The target is an HTH arsR-type domain-containing protein from Gordonia.

Target sequence: MSDFDADSWAARFTLLSDPTRLRLVAEMHAHPGSTVAELAAAIGITENAASQSIRALRDQGWVRSEKMGRMVHYEVVGDAIVHRILHDIIGVGHISPAHGHDHAHP

Starting antibody Fv, with VH and VL each numbered sequentially: VH: EVKLEESGGGLVQPGGSLKLSCAASGFTFSDYGMSWVRQTPDKRLELVAATAGKVSKSYYPDSVKGRFTISRDRAKNTLYLQMSSLKSEDTAMYYCTRSDRGSIDGEMYWGQGTLVTVSA VL: DIVMTQSQKFMSTSVGDRVTVTCKASQNVEDELAWYQQKPGQSPKGLIYSATNRQSGVPDRFIGSGSGTDFTLTISNVQSGDLAEYFCQQYYDMPSTFGAGTKLELK

The two are predicted to dock like this:
Amino acid sequence: MSDFDADSWAARFTLLSDPTRLRLVAEMHAHPGSTVAELAAAIGITENAASQSIRALRDQGWVRSEKMGRMVHYEVVGDAIVHRILHDIIGVGHISPAHGHDHAHP
Amino acid sequence: EVKLEESGGGLVQPGGSLKLSCAASGFTFSDYGMSWVRQTPDKRLELVAATAGKVSKSYYPDSVKGRFTISRDRAKNTLYLQMSSLKSEDTAMYYCTRSDRGSIDGEMYWGQGTLVTVSA
Amino acid sequence: DIVMTQSQKFMSTSVGDRVTVTCKASQNVEDELAWYQQKPGQSPKGLIYSATNRQSGVPDRFIGSGSGTDFTLTISNVQSGDLAEYFCQQYYDMPSTFGAGTKLELK
Repeated sequence: MSDFDADSWAARFTLLSDPTRLRLVAEMHAHPGSTVAELAAAIGITENAASQSIRALRDQGWVRSEKMGRMVHYEVVGDAIVHRILHDIIGVGHISPAHGHDHAHP
Repeated sequence: EVKLEESGGGLVQPGGSLKLSCAASGFTFSDYGMSWVRQTPDKRLELVAATAGKVSKSYYPDSVKGRFTISRDRAKNTLYLQMSSLKSEDTAMYYCTRSDRGSIDGEMYWGQGTLVTVSA
Repeated sequence: DIVMTQSQKFMSTSVGDRVTVTCKASQNVEDELAWYQQKPGQSPKGLIYSATNRQSGVPDRFIGSGSGTDFTLTISNVQSGDLAEYFCQQYYDMPSTFGAGTKLELK
């Protein structure tokens, strides 16, 4: 592991220390390509609050976006490290220490 | 240079199926939204499918929804249009298109087209 | 769907003239409008994006203008090679939609 950048990762993880942003990321993971309106409705927050949180998540490399027509669509970035972290946080299973976490995620 | 080359057009009977391909080169394939636009015999242009580049989102107008599927193979830099339950009104020249400079641009790059004729 | 209207189906002109092609949107599309040129036997070619910006390689005699609902493509110093059909397209809302075209003919 060369070039570990603790300052950059600290900034990225600081954003996830908020339950609203964690819920947004989880919703985007479950429903890739969601709009701000859909995400706000799913989490139970205003569109303005969702938009502000999503912008921060995008700026720190958790989320990507693309406009199609007048709507902007959001999803978790395709980075393997990000996907591994989010799978561990959002994933459905707790792994028993005795039978080894076999994280055969390819 | 951006290049888009369509293939797979032909004559099919109503109710038939056809898969169009668009070989793309000269740009980072995954970064750009792409579309299929058809031109009917009366020269009218109509979007029939669009897919985003960076996110997993596609759009279909009601006239083809449920019958057409857009997809891409990122390893082969190829865009596809799977067409099924074809009707005579689907007869058209089918163009593969790519946006310019992101989501605010129209269809600035067009292939040469592939002809689909649906006739009994 | 947003309807794009090109009220003139045909326009006749002479080399050296100035011609203006119009396009009207059924609702506000801001500046998310494109113009295309299609010469006989060829595929469409992008000319203008964002209502006013020329695509790379397009001569500066092609001038797009307008915003909201009313748009124009002005071709100054018309050349014989400008004999083509011109289409407008809004990409503000999905589905994106095209005008029916204006065919430019030389006298």

Every structure and binding outcome here is a computed prediction, with no laboratory measurement behind it.

Problem: The first candidate changes VH glycine 33 to lysine, glycine 53 to leucine and serine 56 to alanine. Gly33, in CDR-H1, grazes target Glu66. In CDR-H2, Gly53 hydrogen-bonds to Glu66 through its backbone, while Ser56 bonds to target Glu75 through backbone and side chain. True or false: this candidate would outperform the starting design in predicted binding.

Solution: False, it would underperform badly, and no reliable pose emerges. Alanine lacks serine's hydroxyl, and two long side chains may crowd Glu66, but the effects cannot be separated. The starting design remains the running best.

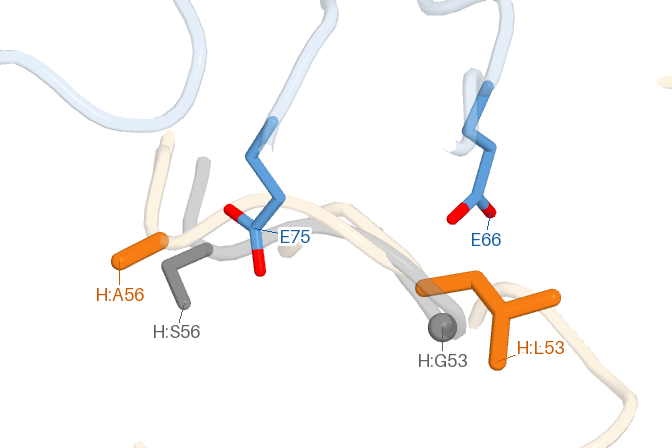
VH serine 56 to alanine and glycine 53 to leucine, overlaid on the earlier pose near target Glu66 and Glu75, with old side chains gray, new ones orange and target residues blue. Here and below, any dashes link polar atoms that lie close in one sampled model; the text follows the consensus of the predictions, so the two can differ.

Problem: Next comes VH valine 55 to isoleucine. Val55 lies against target strand residues Arg64, Ser65, Glu66, His73 and Glu75, and its backbone bonds to Glu66. Does the candidate retain less predicted affinity than the running best?

Solution: No, it retains about the same, and is set aside. Ile55 makes the same contacts. Both residues are branched and nonpolar, and the extra carbon apparently adds little.

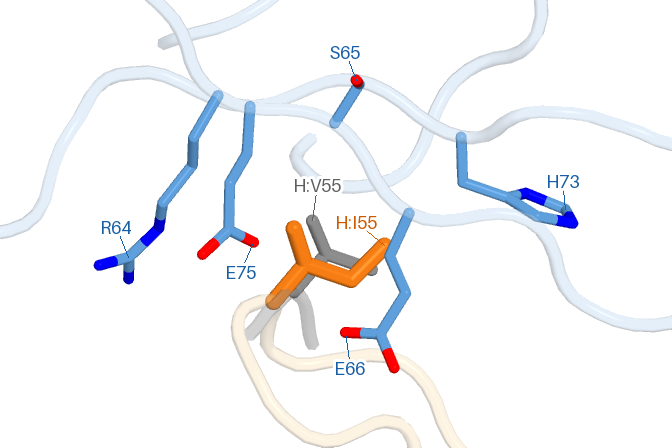
VH valine 55 to isoleucine, with target Arg64, Ser65, Glu66, His73 and Glu75.

Problem: This candidate combines VH serine 103 to methionine, VL tyrosine 91 to valine and VL tyrosine 92 to leucine. Ser103 and Tyr91 only brush target Lys67 and Gly69, respectively. Tyr92, in CDR-L3, rests on target Arg70 and shares a backbone hydrogen bond with it. Is predicted binding enhanced?

Solution: No, it is diminished, and the candidate is dropped. Its pose is too uncertain to read. Removing neighboring aromatic rings might unsettle CDR-L3, though the methionine could also be responsible.

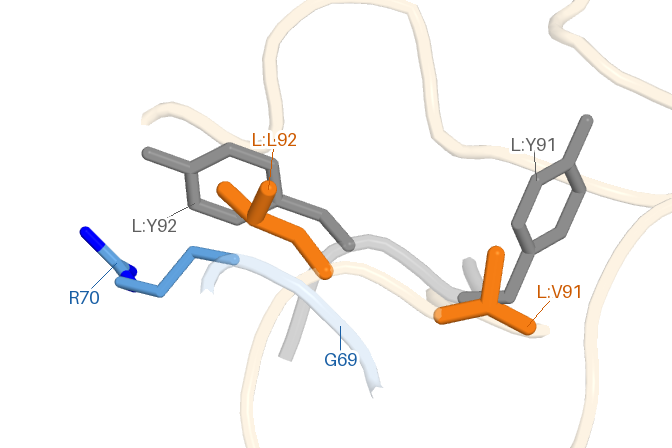
VL tyrosine 92 to leucine and tyrosine 91 to valine, with target Gly69 and Arg70.

Problem: Consider VH alanine 52 to leucine, in CDR-H2, where the small alanine sits against target Glu66. True or false: the candidate would outperform the running best in modelled binding.

Solution: True, and it becomes the running best. Leu52 keeps Glu66 and reaches target Met68 and His73, while VH Tyr59 also settles against Met68. The longer nonpolar side chain probably fills space that alanine leaves empty.

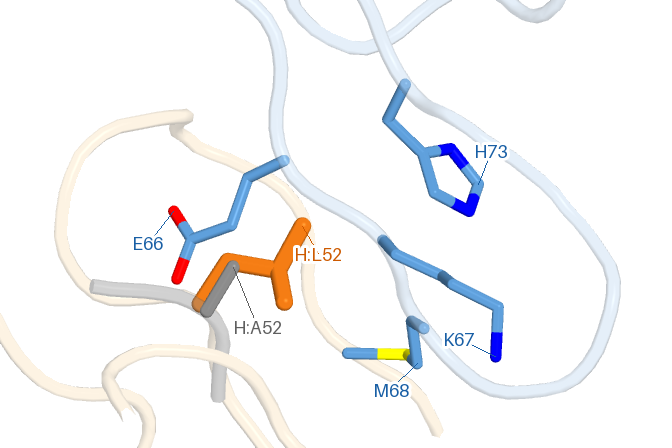
VH alanine 52 to leucine, with target Glu66, Lys67, Met68 and His73.

Problem: The next replacement is VH lysine 57 to tyrosine. Lys57, also in CDR-H2, leans on target His73. Does this candidate retain less predicted affinity than the running best?

Solution: No, it holds more, so Tyr57 joins Leu52 in the running best. The tyrosine touches both His73 and Met68 of the target, and VH Ala50 now meets Met68 too. A broad ring likely covers this patch better than a flexible, charged lysine.

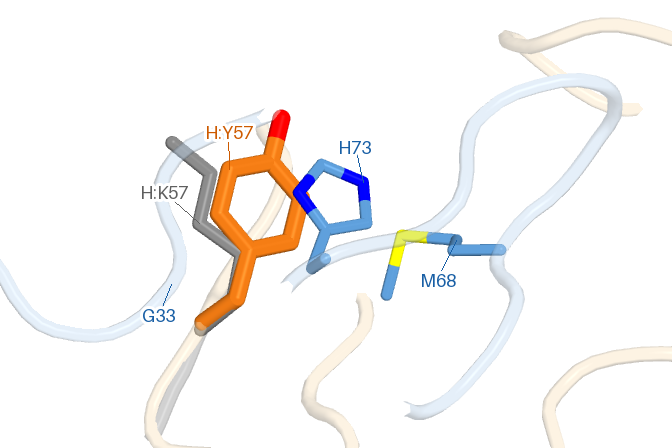
VH lysine 57 to tyrosine, with target Gly33, Met68 and His73.

Problem: Now take VL tyrosine 92 to asparagine. The tyrosine lies along target Arg70, and their backbones are hydrogen-bonded. Is modelled binding enhanced?

Solution: No, it is essentially unaltered, and tyrosine stays. Asn92 preserves the backbone bond and trades the packing for a side-chain hydrogen bond to Arg70. The ring therefore seems dispensable when a polar contact takes its place.

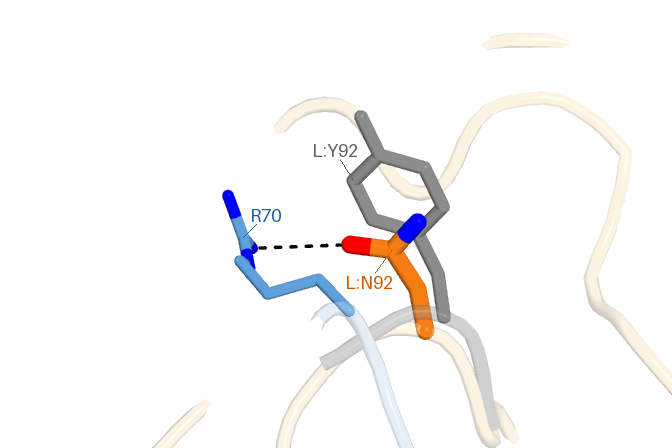
VL tyrosine 92 to asparagine, with target Arg70.

Problem: This candidate changes VH valine 55 to lysine, at the position nestled against target residues 64 to 66, His73 and Glu75. True or false: it would outperform the running best in predicted binding.

Solution: False, it would fall far behind, with no dependable pose, so valine stays. Two nearby glutamates might look inviting for lysine, but the site probably needs compact nonpolar bulk against the strands.

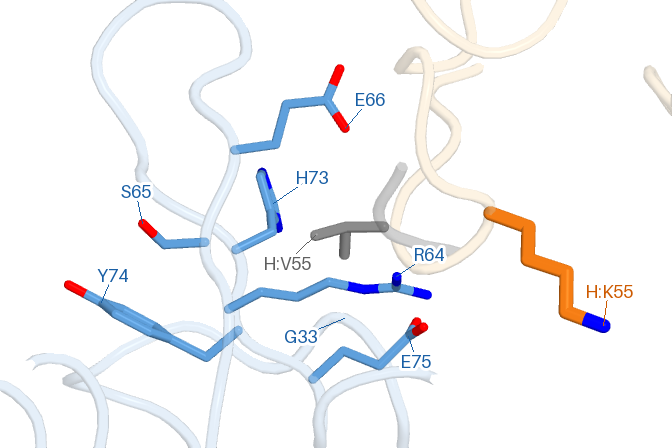
VH valine 55 to lysine, overlaid on the earlier pose among target residues including Arg64, Glu66, His73 and Glu75.

Problem: Next is VL glutamate 32 to aspartate. Glu32, in CDR-L1, forms a salt bridge with target Lys67. Does the candidate retain less predicted affinity than the running best?

Solution: No, it retains about the same, and is not carried forward. The shorter Asp32 makes no lasting target contact. The bridge apparently contributes little, perhaps because water competes for both charges.

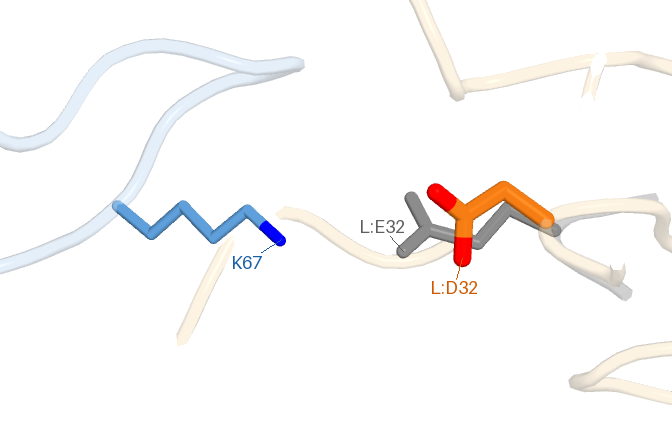
VL glutamate 32 to aspartate, with target Lys67.

Problem: Here the replacement is VH glycine 53 to serine. Gly53 has only its backbone to offer, which bonds to target Glu66. Is predicted binding enhanced?

Solution: No, it is essentially unaltered, and glycine stays. Ser53 keeps the backbone bond and adds one from its hydroxyl to Glu66. A small side chain seems to fit, though the new bond may only repay the cost of displacing water.

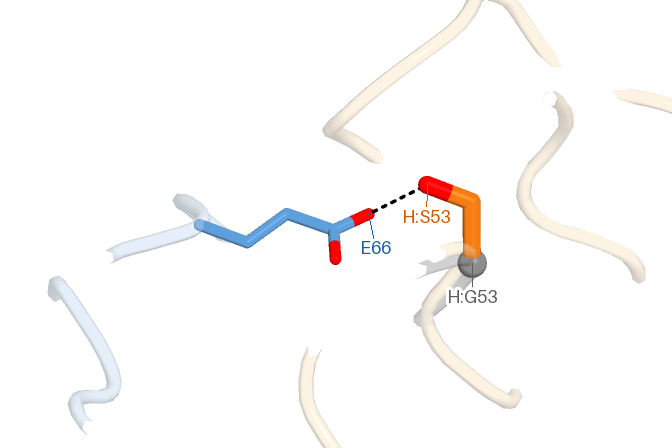
VH glycine 53 to serine, with target Glu66.

Problem: This candidate combines VH glycine 102 to arginine, VH isoleucine 104 to proline and VL glutamate 32 to aspartate. In CDR-H3, Gly102 skims target Glu66 and Ile104 rests on target Met68, while VL Glu32 pairs with target Lys67. True or false: it would outperform the running best in modelled binding.

Solution: False, the two would roughly tie, so the running best stands. Arg102 still only skims Glu66, and neither Pro104 nor Asp32 holds a steady contact. The lost contacts appear secondary, although opposing effects could be cancelling.

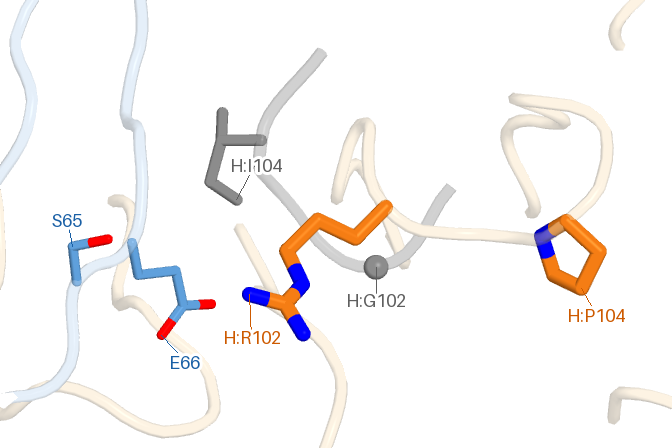
VH isoleucine 104 to proline and glycine 102 to arginine, with the old binder overlaid on the new pose near target Ser65 and Glu66.

Problem: Next come VH serine 56 to histidine, VH tyrosine 59 to methionine and VL tyrosine 92 to glutamate. Ser56 hydrogen-bonds to target Glu75, Tyr59 touches target Met68, and Tyr92 has its packing and backbone bond with target Arg70. Does the candidate retain less predicted affinity than the running best?

Solution: No, it holds more, and all three replacements enter the running best. Each new residue keeps its predecessor's contacts, and VH Tyr57 now also reaches target Gly33. Glu92 may complement the positive charge of Arg70, although no salt bridge appears. With contacts so similar, no single replacement can take the credit.

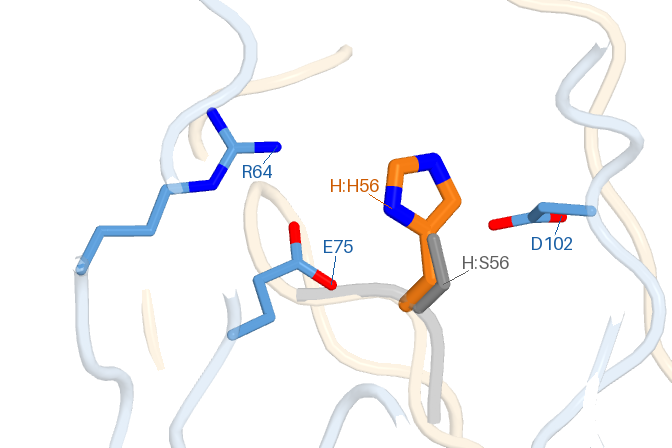
VH serine 56 to histidine, with the old binder overlaid on the new pose near target Arg64, Glu75 and Asp102.

Problem: Consider VH isoleucine 104 to valine, where the isoleucine lies against target Met68. Is predicted binding enhanced?

Solution: No, it is essentially unaltered, and isoleucine stays. Val104 still reaches Met68, so the missing carbon seems unimportant, consistent with the earlier tie when proline occupied this position.

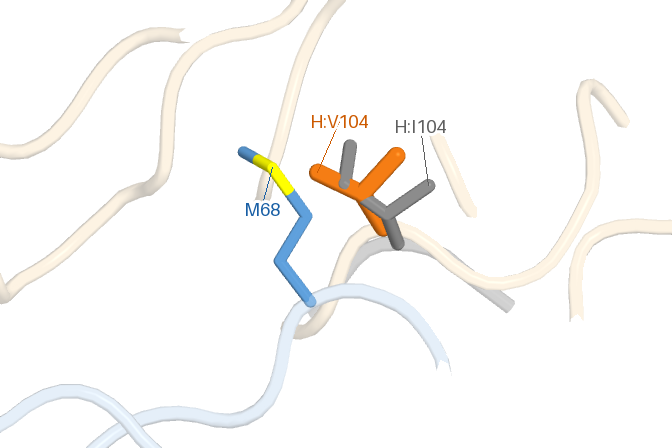
VH isoleucine 104 to valine, with target Met68.

Problem: This candidate joins VH leucine 52 to glutamate, VH glycine 53 to serine and VL tyrosine 91 to asparagine. Leu52 covers target Glu66, Met68 and His73, the Gly53 backbone bonds to Glu66, and Tyr91 grazes target Gly69. True or false: it would outperform the running best in predicted binding.

Solution: False, it would underperform heavily, lacks a credible pose and is discarded. Ser53 is tolerated alone in an earlier candidate, so suspicion falls on the other two. Glu52 would put a negative charge beside Glu66 in place of nonpolar packing, but Asn91 cannot be cleared.

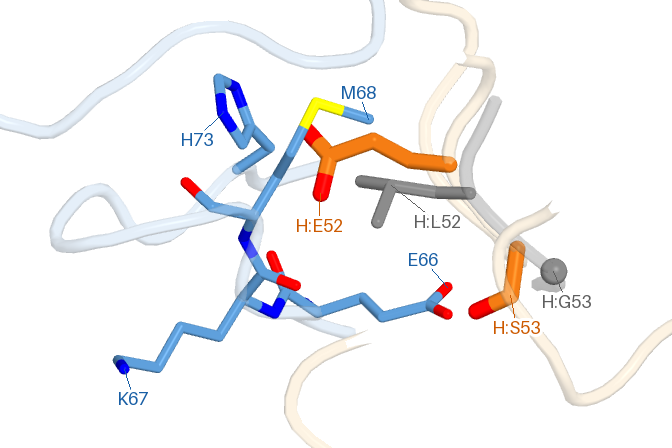
VH leucine 52 to glutamate and glycine 53 to serine, overlaid on the earlier pose near target Glu66, Lys67, Met68 and His73.

Problem: Now take VH glycine 53 to aspartate, again at the backbone bond to target Glu66. Does the candidate retain less predicted affinity than the running best?

Solution: Yes, far less, and no trustworthy pose forms, so glycine stays. Where neutral serine can donate a hydrogen bond to Glu66, the larger, negatively charged aspartate probably repels it and may crowd it too.

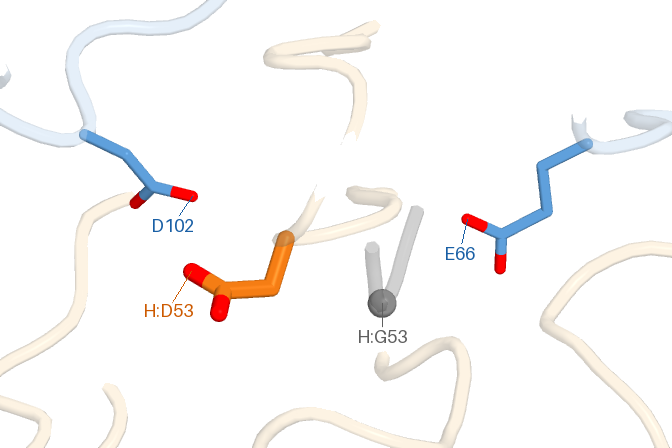
VH glycine 53 to aspartate, overlaid on the earlier pose near target Glu66 and Asp102.

Problem: This candidate changes VH histidine 56 to lysine, VH aspartate 100 to glycine and VL glutamate 92 to tyrosine. His56 bonds to target Glu75 through backbone and side chain, Asp100 has no stable target contact, and Glu92 lies against target Arg70 with a backbone bond. Is modelled binding enhanced?

Solution: No, it is diminished, and the candidate is dropped. Lys56 keeps only the backbone bond, and VH Tyr57 loses target Gly33. Tyr92 preserves the Arg70 contacts, and Gly100 makes no steady ones. The missing Glu75 bond is a plausible cause, but so are a looser CDR-H3 and the lost charge near Arg70.

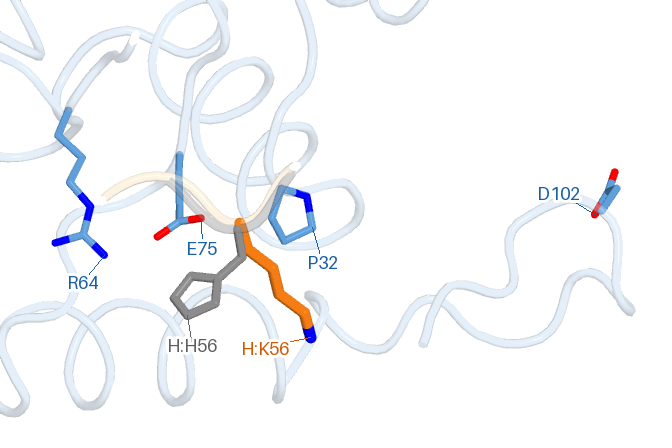
VH histidine 56 to lysine, with target Pro32, Arg64, Glu75 and Asp102.

Problem: Here VH glycine 53 to leucine is tried alone, at the backbone contact with target Glu66. True or false: the candidate would outperform the running best in predicted binding.

Solution: False, it would trail by a wide margin and is rejected. Leu53 keeps the backbone bond, so the contacts do not explain the drop. Taken with the serine and aspartate results, it suggests room for only a small, neutral residue. This replacement may also have hurt the first candidate.

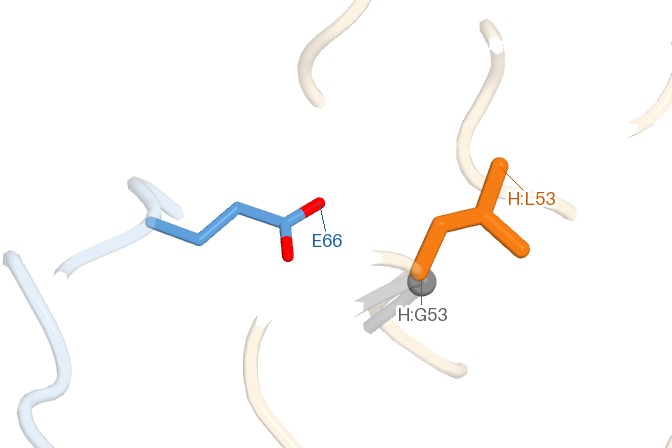
VH glycine 53 to leucine, with target Glu66.

Problem: Next is VH valine 55 to aspartate. Val55 touches target Arg64, Ser65, Glu66, His73 and Glu75, with its backbone bonded to Glu66. Does the candidate retain less predicted affinity than the running best?

Solution: Yes, far less, so valine stays. The pose shifts and Asp55 loses steady contact. VH Lys54 and His56 lose their backbone bonds to target Arg64 and Glu75, and VH Tyr57 leaves target Gly33. Instead, Lys54 leans on target Glu66, and His56 on target Pro32 and Gly33. Since both charges fare poorly and isoleucine is tolerated, position 55 looks like a nonpolar anchor for the loop.

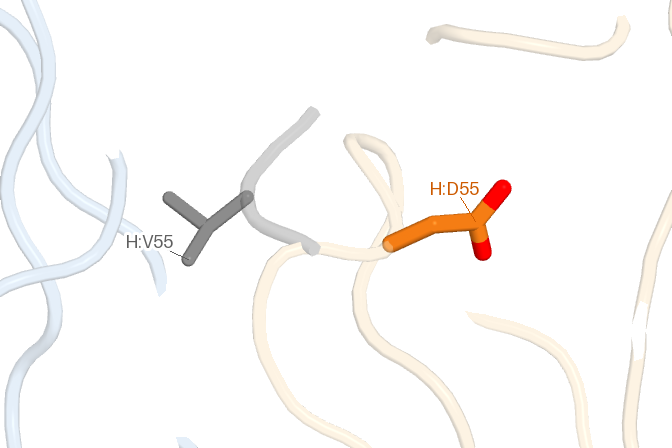
VH valine 55 to aspartate, with the old binder overlaid on the new pose and no target residue close enough to draw.

The best design overall carries VH Leu52, His56, Tyr57 and Met59, plus VL Glu92. It is predicted to bind far better than the starting design, with moderate confidence in the modelled interface.

Its sequence: VH: EVKLEESGGGLVQPGGSLKLSCAASGFTFSDYGMSWVRQTPDKRLELVAATLGKVHYSMYPDSVKGRFTISRDRAKNTLYLQMSSLKSEDTAMYYCTRSDRGSIDGEMYWGQGTLVTVSA VL: DIVMTQSQKFMSTSVGDRVTVTCKASQNVEDELAWYQQKPGQSPKGLIYSATNRQSGVPDRFIGSGSGTDFTLTISNVQSGDLAEYFCQQYEDMPSTFGAGTKLELK

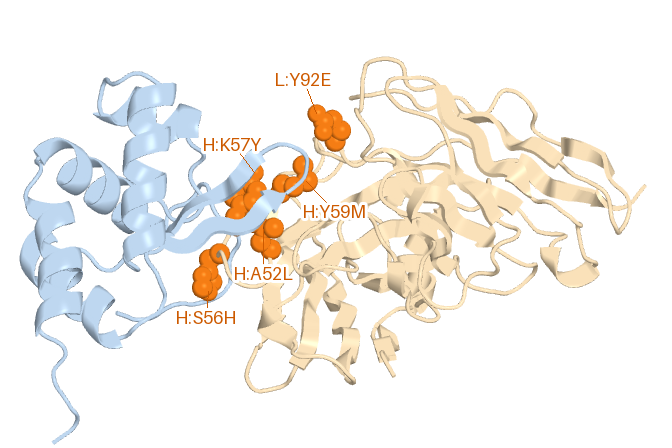
The whole final complex, with the target pale blue, the binder pale orange and side chains that differ from the start as orange spheres.

For this target, the predictions favor an interface carried by CDR-H2, with the backbone of VH residues 53 to 56 hydrogen-bonded to target Arg64, Glu66 and Glu75. They favor valine or isoleucine at VH 55 and glycine or serine at VH 53. Leucine at VH 52 and tyrosine at VH 57 give the clearest gains, both covering target Met68 and His73. Histidine or serine at VH 56 supplies a side-chain bond to Glu75, though its separate value is untested.

On the VL side, the favored design meets target Arg70 with a salt bridge from Asp93 and a backbone bond from position 92, which accepts tyrosine, asparagine or glutamate. The VL Glu32 salt bridge and the packing of VH Ile104 appear to matter less. The predictions argue against either charge at VH 55, bulk or negative charge at VH 53 and, more tentatively, an acidic residue at VH 52.